The binder covers a stretch of β-sheet on a GCN5 N-acetyltransferase from Algimonas, along with the loops beside it. This surface has a small hydrophobic patch, bordered by acidic, basic and polar side chains.

Target sequence: MTPRLLTPDDAEVMAVIHAACFDKPWPALDMTVHVARDLCLGIGAPLMSFAILRRSDIDAEILTVATDPRKRGQGLAGRVLRTAEAQFRVAGLRNIFLEVAEDNVSARTLYKRLGFVPIGRRPGYYARPQGRIAAITYSLEL

Starting design, a 65-residue minibinder: DEEVRRWAARYLRENPGVRDFDLLHNERSGKYYVRFHPPDGLPRPRIKRVVRDPDGRLRVLTKND

Backbone model:
């Protein structure tokens, strides 16, 4: 299975997967906007995992990564992100950035495995029912 | 690094569309980045790599590099 560019036809499934992963999920309408504006790569038919990445000048940012919870543990998100990395290296980009909640252990483990390095921390960035959680900023240097 | 902080503070004063910044650092590569925050958070904050010119001056990395 090879990662593929997503289209507006994928927006509903993207929203379903995102809602299974996040407390504040993005609706299908937002996914349609992202497909038109950003690099949306996914793997699986039906879709199992995807990422949304935004290019700006010589850098890119991961806006979200989501994997169907029933399909986790298969390295799917890693394969999607390595495909994006390869495309950005060919395009001459210098960095991929992201921010992730400090308590998101699985995402941070994935990013470390892909070679991302923490470069900063914002205390109290994310609201949670029990209080606020820091955001960790990561960079992959291309 | 104190030098990068002074540079970023000067950059902020010279660019009034920027309200604040975070200094970011990759300890493994030694590279520095700044994240500039516009007023009211719009557009979203952008992270730029800080580089040193051959003459020793600091600047942000752009597509012209």
């Amino acid at each position: 299975m090879t990662p593929r560019l997503l289209t507006p036809d994928d927006a509903e499934v993207m929203a379903v997967i995102h809602a299974a992963c996040f407390d504040k999920p993005w609706p299908a309408l937002d996914m349609t906007v992202h497909v038109a504006r950003d690099l949306c790569l996914g793997i699986g038919a039906p879709l199992m995992s995807f990422a949304i990445l935004r290019r700006s000048d010589i850098d890119a940012e991961i806006l979200t990564v989501a994997t169907d919870p029933r399909k986790r543990g298969q390295g799917l998100a890693g394969r999607v992100l390595r495909t994006a990395e390869a495309q950005f290296r060919v395009a001459g980009l210098r960095n991929i950035f992201l921010e992730v909640a400090e308590d998101n252990v699985s995402a941070r483990t994935l990013y470390k495995r892909l070679g991302f390095v923490p470069i900063g921390r914002r205390p109290g960035y994310y609201a949670r029912p029990q209080g606020r959680i820091a955001a960790i900023t990561y960079s992959l240097e291309l | 690094d104190e030098e990068v902080r002074r540079w970023a503070a000067r950059y902020l004063r010279e660019n009034p569309g920027v309200r604040d910044f975070d200094l970011l650092h990759n300890e493994r590569s030694g590279k520095y980045y700044v994240r500039f925050h516009p007023p009211d958070g719009l557009p979203r904050p952008r992270i730029k790599r800080v580089v040193r010119d051959p003459d020793g001056r600091l600047r942000v990395l752009t597509k012209n590099d």

All structures and binding effects described here were predicted computationally, and none was measured.

In the starting model, the binder's first strand lay against the target's V117 and I119. Its second strand crossed the target's F97 and reached E99 and E141, while its third strand and tail met the target loops holding D57, I58 and R94. Each variant was made from the best design so far, initially this one.

## Variant 1: position 33

Changing Y to F at position 33, in the binder's second strand, was predicted to weaken binding. The tyrosine had rested on the target's F97 and I119 while hydrogen bonding to N95 and E141. Phenylalanine kept the packing and touched N95 but made neither bond, suggesting that the hydroxyl was useful in this setting.

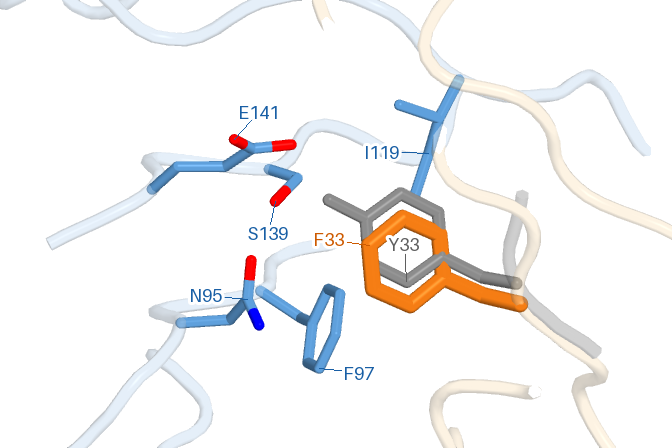
Y to F at position 33, with the old side chain gray, the new one orange and target residues N95, F97, I119 and E141 blue. Throughout, dashed lines are the polar contacts of just the one model drawn; the discussion ignores those that don't recur across predictions.

## Variant 2: position 24

With L to K at position 24, in the first strand, the design underperformed badly in silico. Leucine had packed against the target's I119, and the lysine variant could not be placed reliably on the target. A charged side chain is probably a poor partner for that hydrophobic spot.

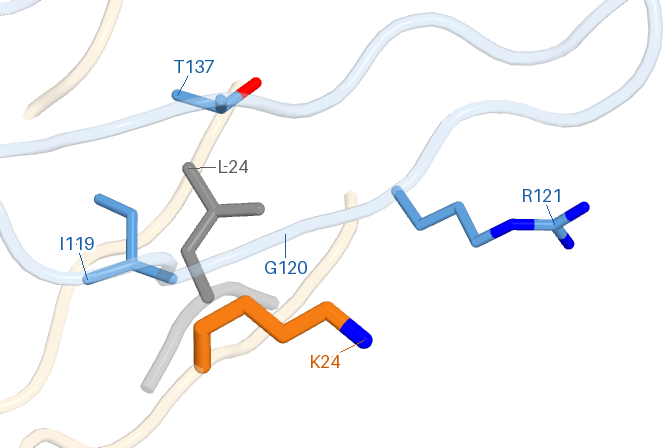
L to K at position 24, beside target residues I119, G120, R121 and T137.

## Variant 3: position 33

Substituting Y to H at position 33 was predicted to weaken binding greatly. No convincing complex emerged. Histidine's smaller, more polar ring may be unable to cover the target's F97 and I119 as tyrosine had.

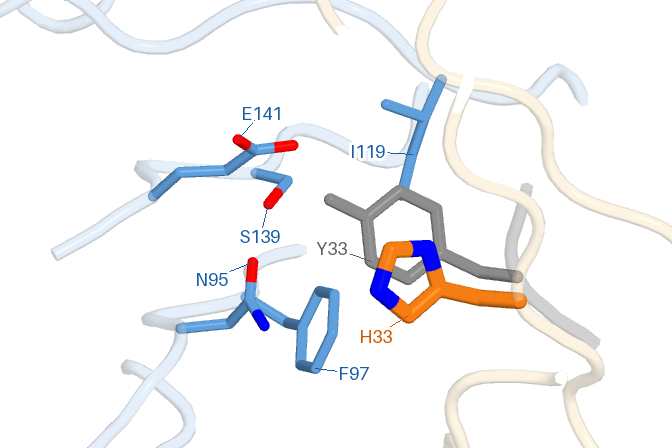
Y to H at position 33, with target residues N95, F97, I119 and E141.

## Variant 4: positions 25, 35 and 62

Together, H to L at position 25, R to N at position 35 and T to I at position 62 sharply weakened predicted binding. The binder's placement became uncertain. Its H25 had made a backbone hydrogen bond to the target's I119, and its T62, in the tail, had only grazed D57 and I58. Its R35, in the second strand, had formed a salt bridge with the target's E99 and a hydrogen bond to T137. Losing that arginine is a plausible cause, though it was not isolated here.

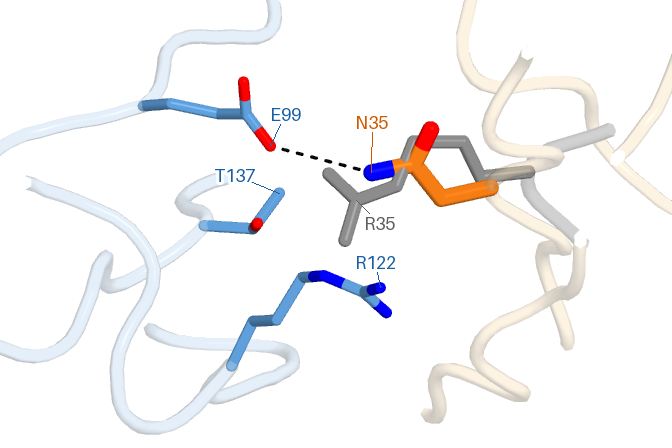
R to N at position 35, facing target residues E99, R122 and T137.

## Variant 5: positions 25, 33 and 46

A variant combining H to S at position 25, Y to S at position 33 and R to L at position 46 fell far behind in silico. It yielded no dependable bound structure. The binder's R46, in the third strand, had lacked a steady contact, so suspicion falls more readily on the missing ring at position 33, although any of the three could have contributed.

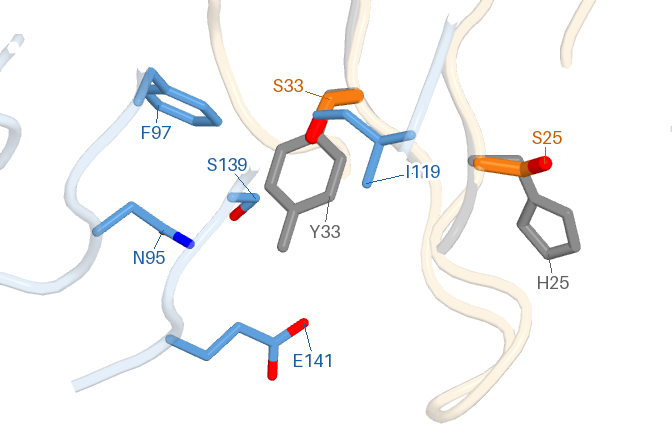
Y to S at position 33 and H to S at position 25, near target residues N95, F97, I119 and E141.

## Variant 6: positions 25 and 46

Pairing H to Y at position 25 with R to Y at position 46 left predicted binding about the same, and neither was kept. The binder's Y25 preserved the backbone hydrogen bond to the target's I119, while position 46 still had no steady partner. A bond between backbones needs no particular side chain, which may explain the tolerance.

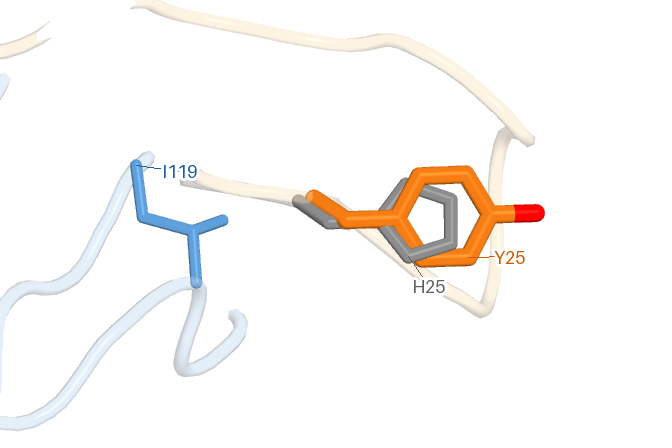
H to Y at position 25, next to target residue I119.

## Variant 7: position 35

On its own, R to Y at position 35 was predicted to weaken binding severely. Arginine had reached the target's E99 and T137 and lain against R122 despite their like charges. With tyrosine, no reliable arrangement was found. The site seems to suit a long, flexible, positive side chain that can pair with E99.

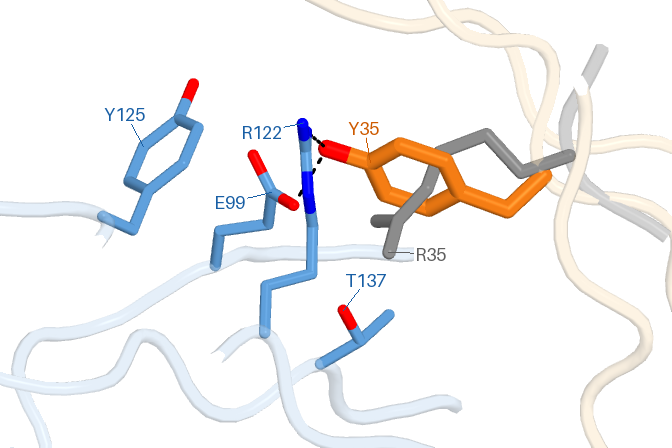
R to Y at position 35, among target residues E99, R122, Y125 and T137.

## Variant 8: positions 33 and 62

The combination of Y to L at position 33 and T to M at position 62 underperformed by a wide margin in silico. The complex was too uncertain to interpret. Leucine lacks both the flat ring and the hydroxyl that had met the target's F97 and E141, so hydrophobicity alone may not suffice, although the tail substitution could share the blame.

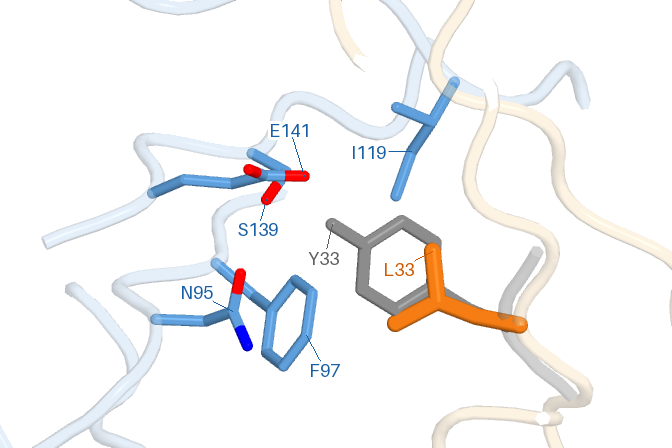
Y to L at position 33, with target residues N95, F97, I119 and E141.

## Variant 9: positions 24, 35 and 46

Introducing L to P at position 24, R to S at position 35 and R to S at position 46 greatly weakened predicted binding. No trustworthy complex was obtained. The side chains that had met the target's I119 and E99 were both gone, and proline tends to disrupt strands, so several causes are possible. The starting design remained the best design so far.

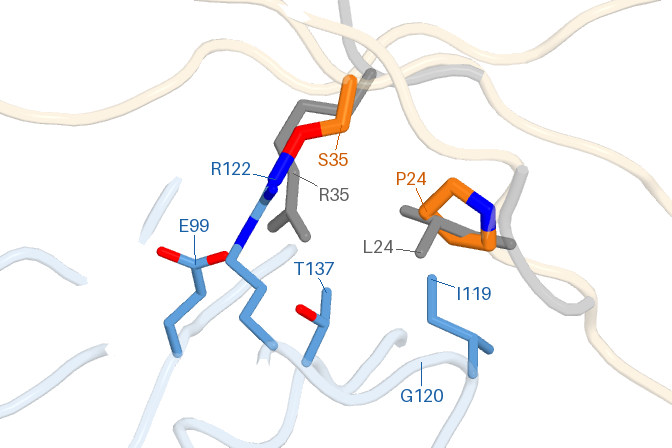
R to S at position 35 and L to P at position 24, near target residues E99, I119, R122 and T137.

## Variant 10: positions 18, 20 and 61

With V to I at position 18, D to S at position 20 and L to M at position 61, the variant outperformed the starting design in silico, and all three were carried forward. Positions 18, in a loop, and 20, in the first strand, had no steady target contact before or after. In the tail, methionine lay against the target's I58 and R94 as leucine had, while the binder's K48 lost its salt bridge to the target's D57. These contacts do not explain the gain.

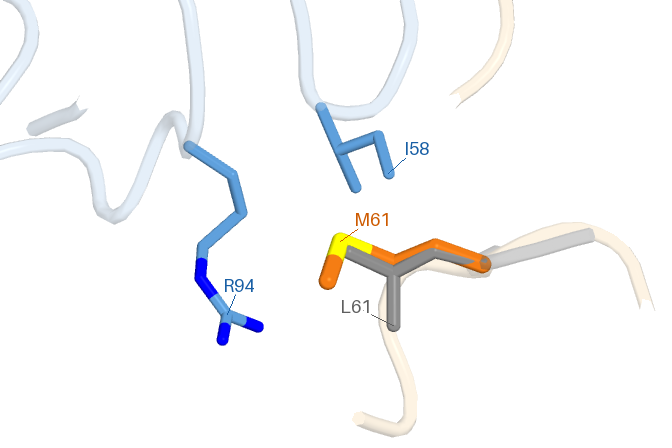
L to M at position 61, beside target residues I58 and R94.

## Variant 11: position 43

Changing P to L at position 43 was predicted to strengthen binding, giving a new best design so far. Neither residue made a lasting contact with the target from this loop. Removing proline's backbone constraint might have helped the loop settle, but the contacts offer no explanation.

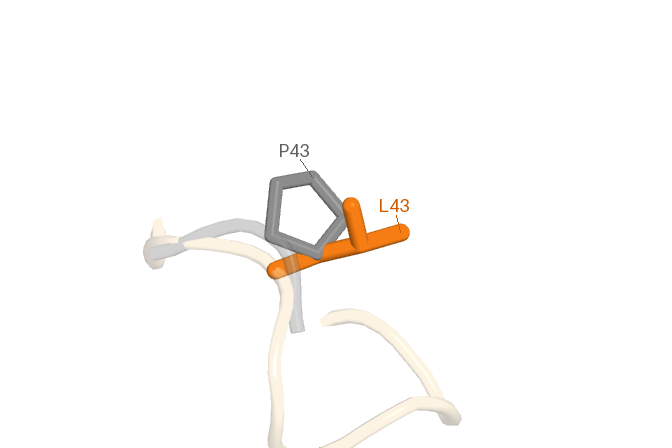
P to L at position 43, with no target residue close enough to be drawn.

## Variant 12: positions 24 and 37

Combining L to I at position 24 with H to D at position 37 caused a large drop in predicted binding. Isoleucine still touched the target's I119, and the new aspartate, in the second strand, formed a salt bridge with the target's R122, which histidine had only brushed in the best design so far.

However, the binder shifted. Its D22 also paired with R122 and its R35 reached the target's Y125, but its H25 lost the backbone bond to I119 and its N26 let go of V117 and E141. The new contacts apparently could not compensate for loosening the first strand, and either substitution may have driven the shift.

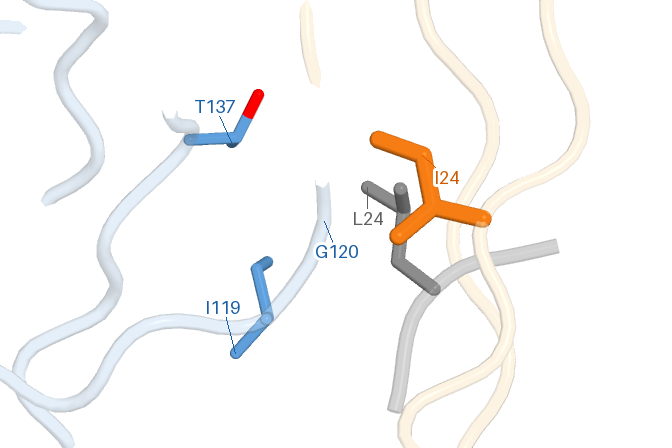
L to I at position 24, with target residues I119, G120 and T137.

## Variant 13: positions 24, 25 and 33

A variant carrying L to S at position 24, H to W at position 25 and Y to H at position 33 underperformed heavily in silico. All three positions had contacted the target's I119, and the binder now had no well-defined placement. Histidine at position 33 had already been damaging alone, and serine at position 24 probably removed further hydrophobic packing.

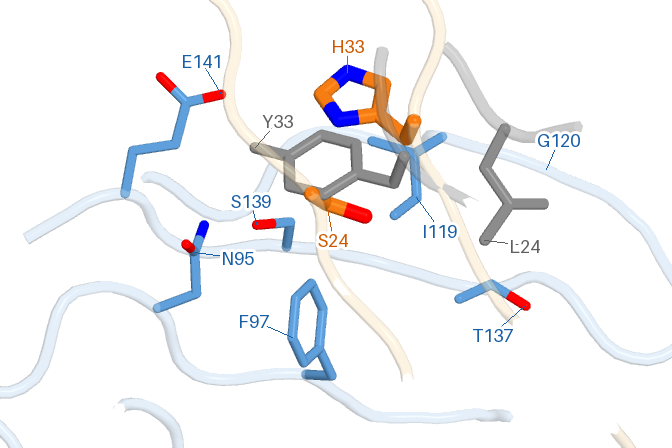
Y to H at position 33 and L to S at position 24, laid onto the earlier design's pose near target residues N95, F97, I119 and E141.

## Variant 14: position 64

Substituting N to D at position 64 made no appreciable difference in silico and was not kept. Neither side chain engaged the target steadily from this spot in the tail, so the added charge probably had little to act on.

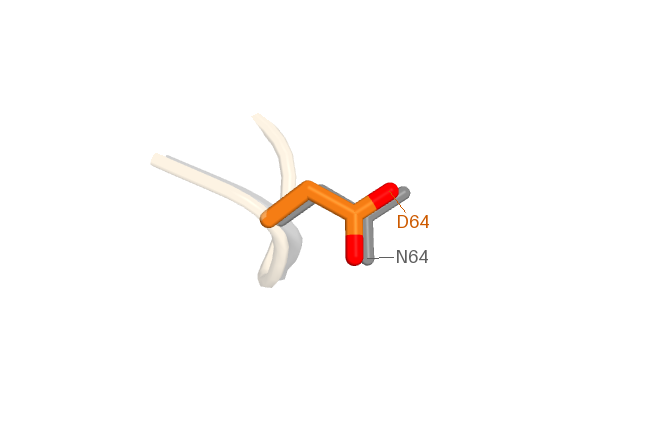
N to D at position 64, with no target residue near enough to show.

## Variant 15: position 63

After K to R at position 63, predicted binding was essentially unchanged, and lysine stayed. It had only skimmed the target's I58 and R94, whereas arginine packed against I58 and formed a salt bridge with D57. Elsewhere, the binder's R28 lost contact with the target's V117. The changes may have cancelled out, or a salt bridge from the tail may simply be worth little.

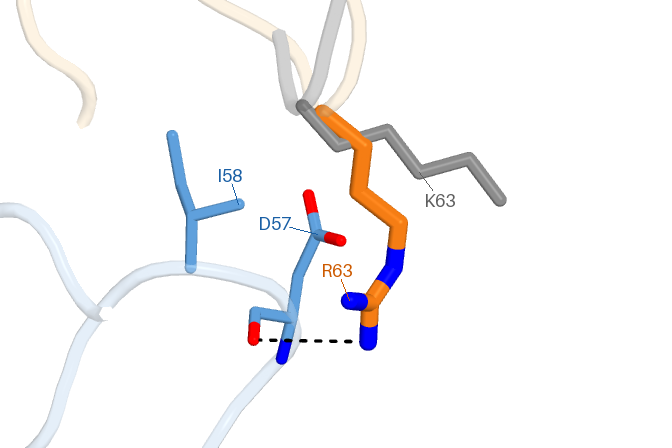
K to R at position 63, beside target residues D57 and I58.

## Variant 16: positions 7 and 61

Together, W to F at position 7 and M to E at position 61 were predicted to strengthen binding, and both joined the best design so far. Methionine had rested against the target's I58 and R94. Glutamate kept the I58 contact and formed a salt bridge with R94, a sensible match for a site that is partly hydrophobic and partly positive. Position 7, in the helix, had no steady target contact with either residue, but its contribution cannot be separated out.

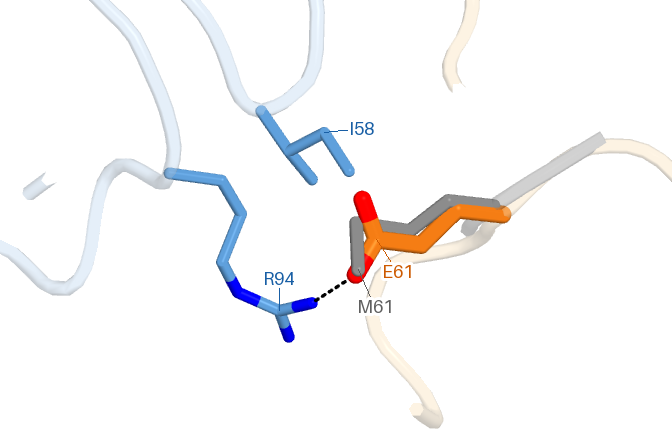
M to E at position 61, with target residues I58 and R94.

## Variant 17: position 46

The substitution R to Q at position 46 performed about as well in silico as the best design so far and was not adopted. By now the arginine was hydrogen bonding to the target's S56, a contact that glutamine did not keep. The binder's K48 also lost a regained salt bridge to the target's D57, while its D22 gained one with R122. The S56 bond therefore looked dispensable.

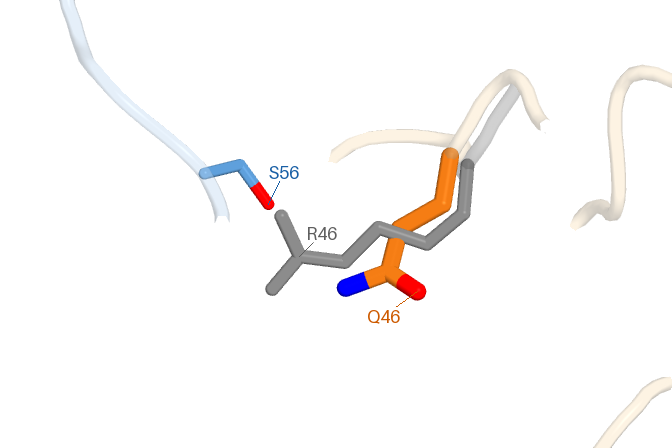
R to Q at position 46, near target residue S56.

## Variant 18: positions 31, 33 and 51

With K to H at position 31, Y to F at position 33 and V to I at position 51, predicted binding held roughly level, and none was retained. In the second strand, histidine replaced lysine's salt bridge to the target's E141 with a hydrogen bond. Phenylalanine lost tyrosine's hydrogen bonds but packed against F97, I119 and E141. Position 51, in the third strand, remained without a steady contact. Phenylalanine alone had hurt earlier, so the cost of losing the hydroxyl seems to depend on the rest of the sequence.

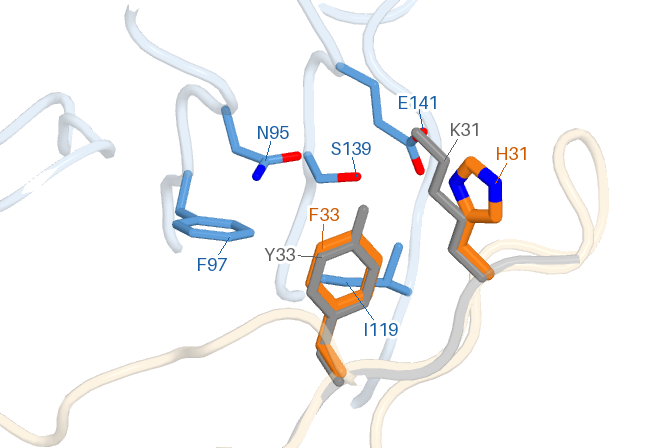
Y to F at position 33 and K to H at position 31, with target residues N95, F97, I119 and E141.

## What this target wants from a binder

The best design overall was variant 16, which far outperformed the start in silico and had a confidently predicted interface. It carried W to F at position 7, V to I at position 18, D to S at position 20, P to L at position 43 and L to E at position 61.

Final design: DEEVRRFAARYLRENPGIRSFDLLHNERSGKYYVRFHPPDGLLRPRIKRVVRDPDGRLRVETKND

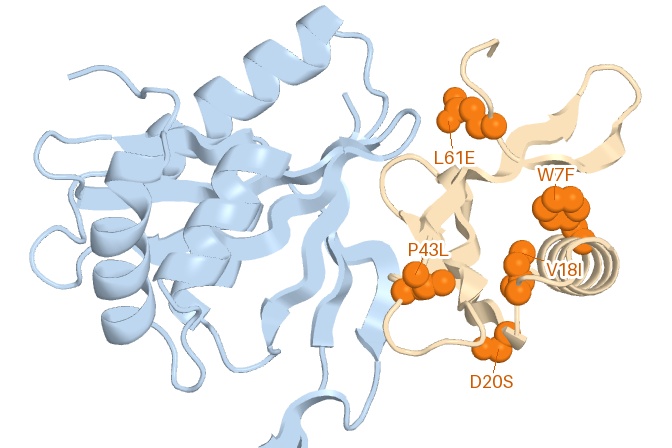
The final complex, with the target pale blue, the binder pale orange and the side chains that differ from the start as orange spheres.

The predictions favored preserving the center of the interface: leucine at binder position 24 against the target's I119, arginine at position 35 paired with E99, and a large aromatic ring at position 33 over F97 and I119. Tyrosine, which also reached N95 and E141, was the safest ring. Position 25 contributed through its backbone and accepted tyrosine, while the binder's N26, S29 and K31 supplied polar partners for the target's E141.

Predicted gains came from outside this center, through substitutions with no steady target contact and through combinations involving position 61, where glutamate complemented the target's R94. The predictions argued against lysine at position 24, smaller or nonaromatic residues at position 33, and removing the arginine at position 35. They also disfavored gaining salt bridges at the expense of the first strand's hold on the target.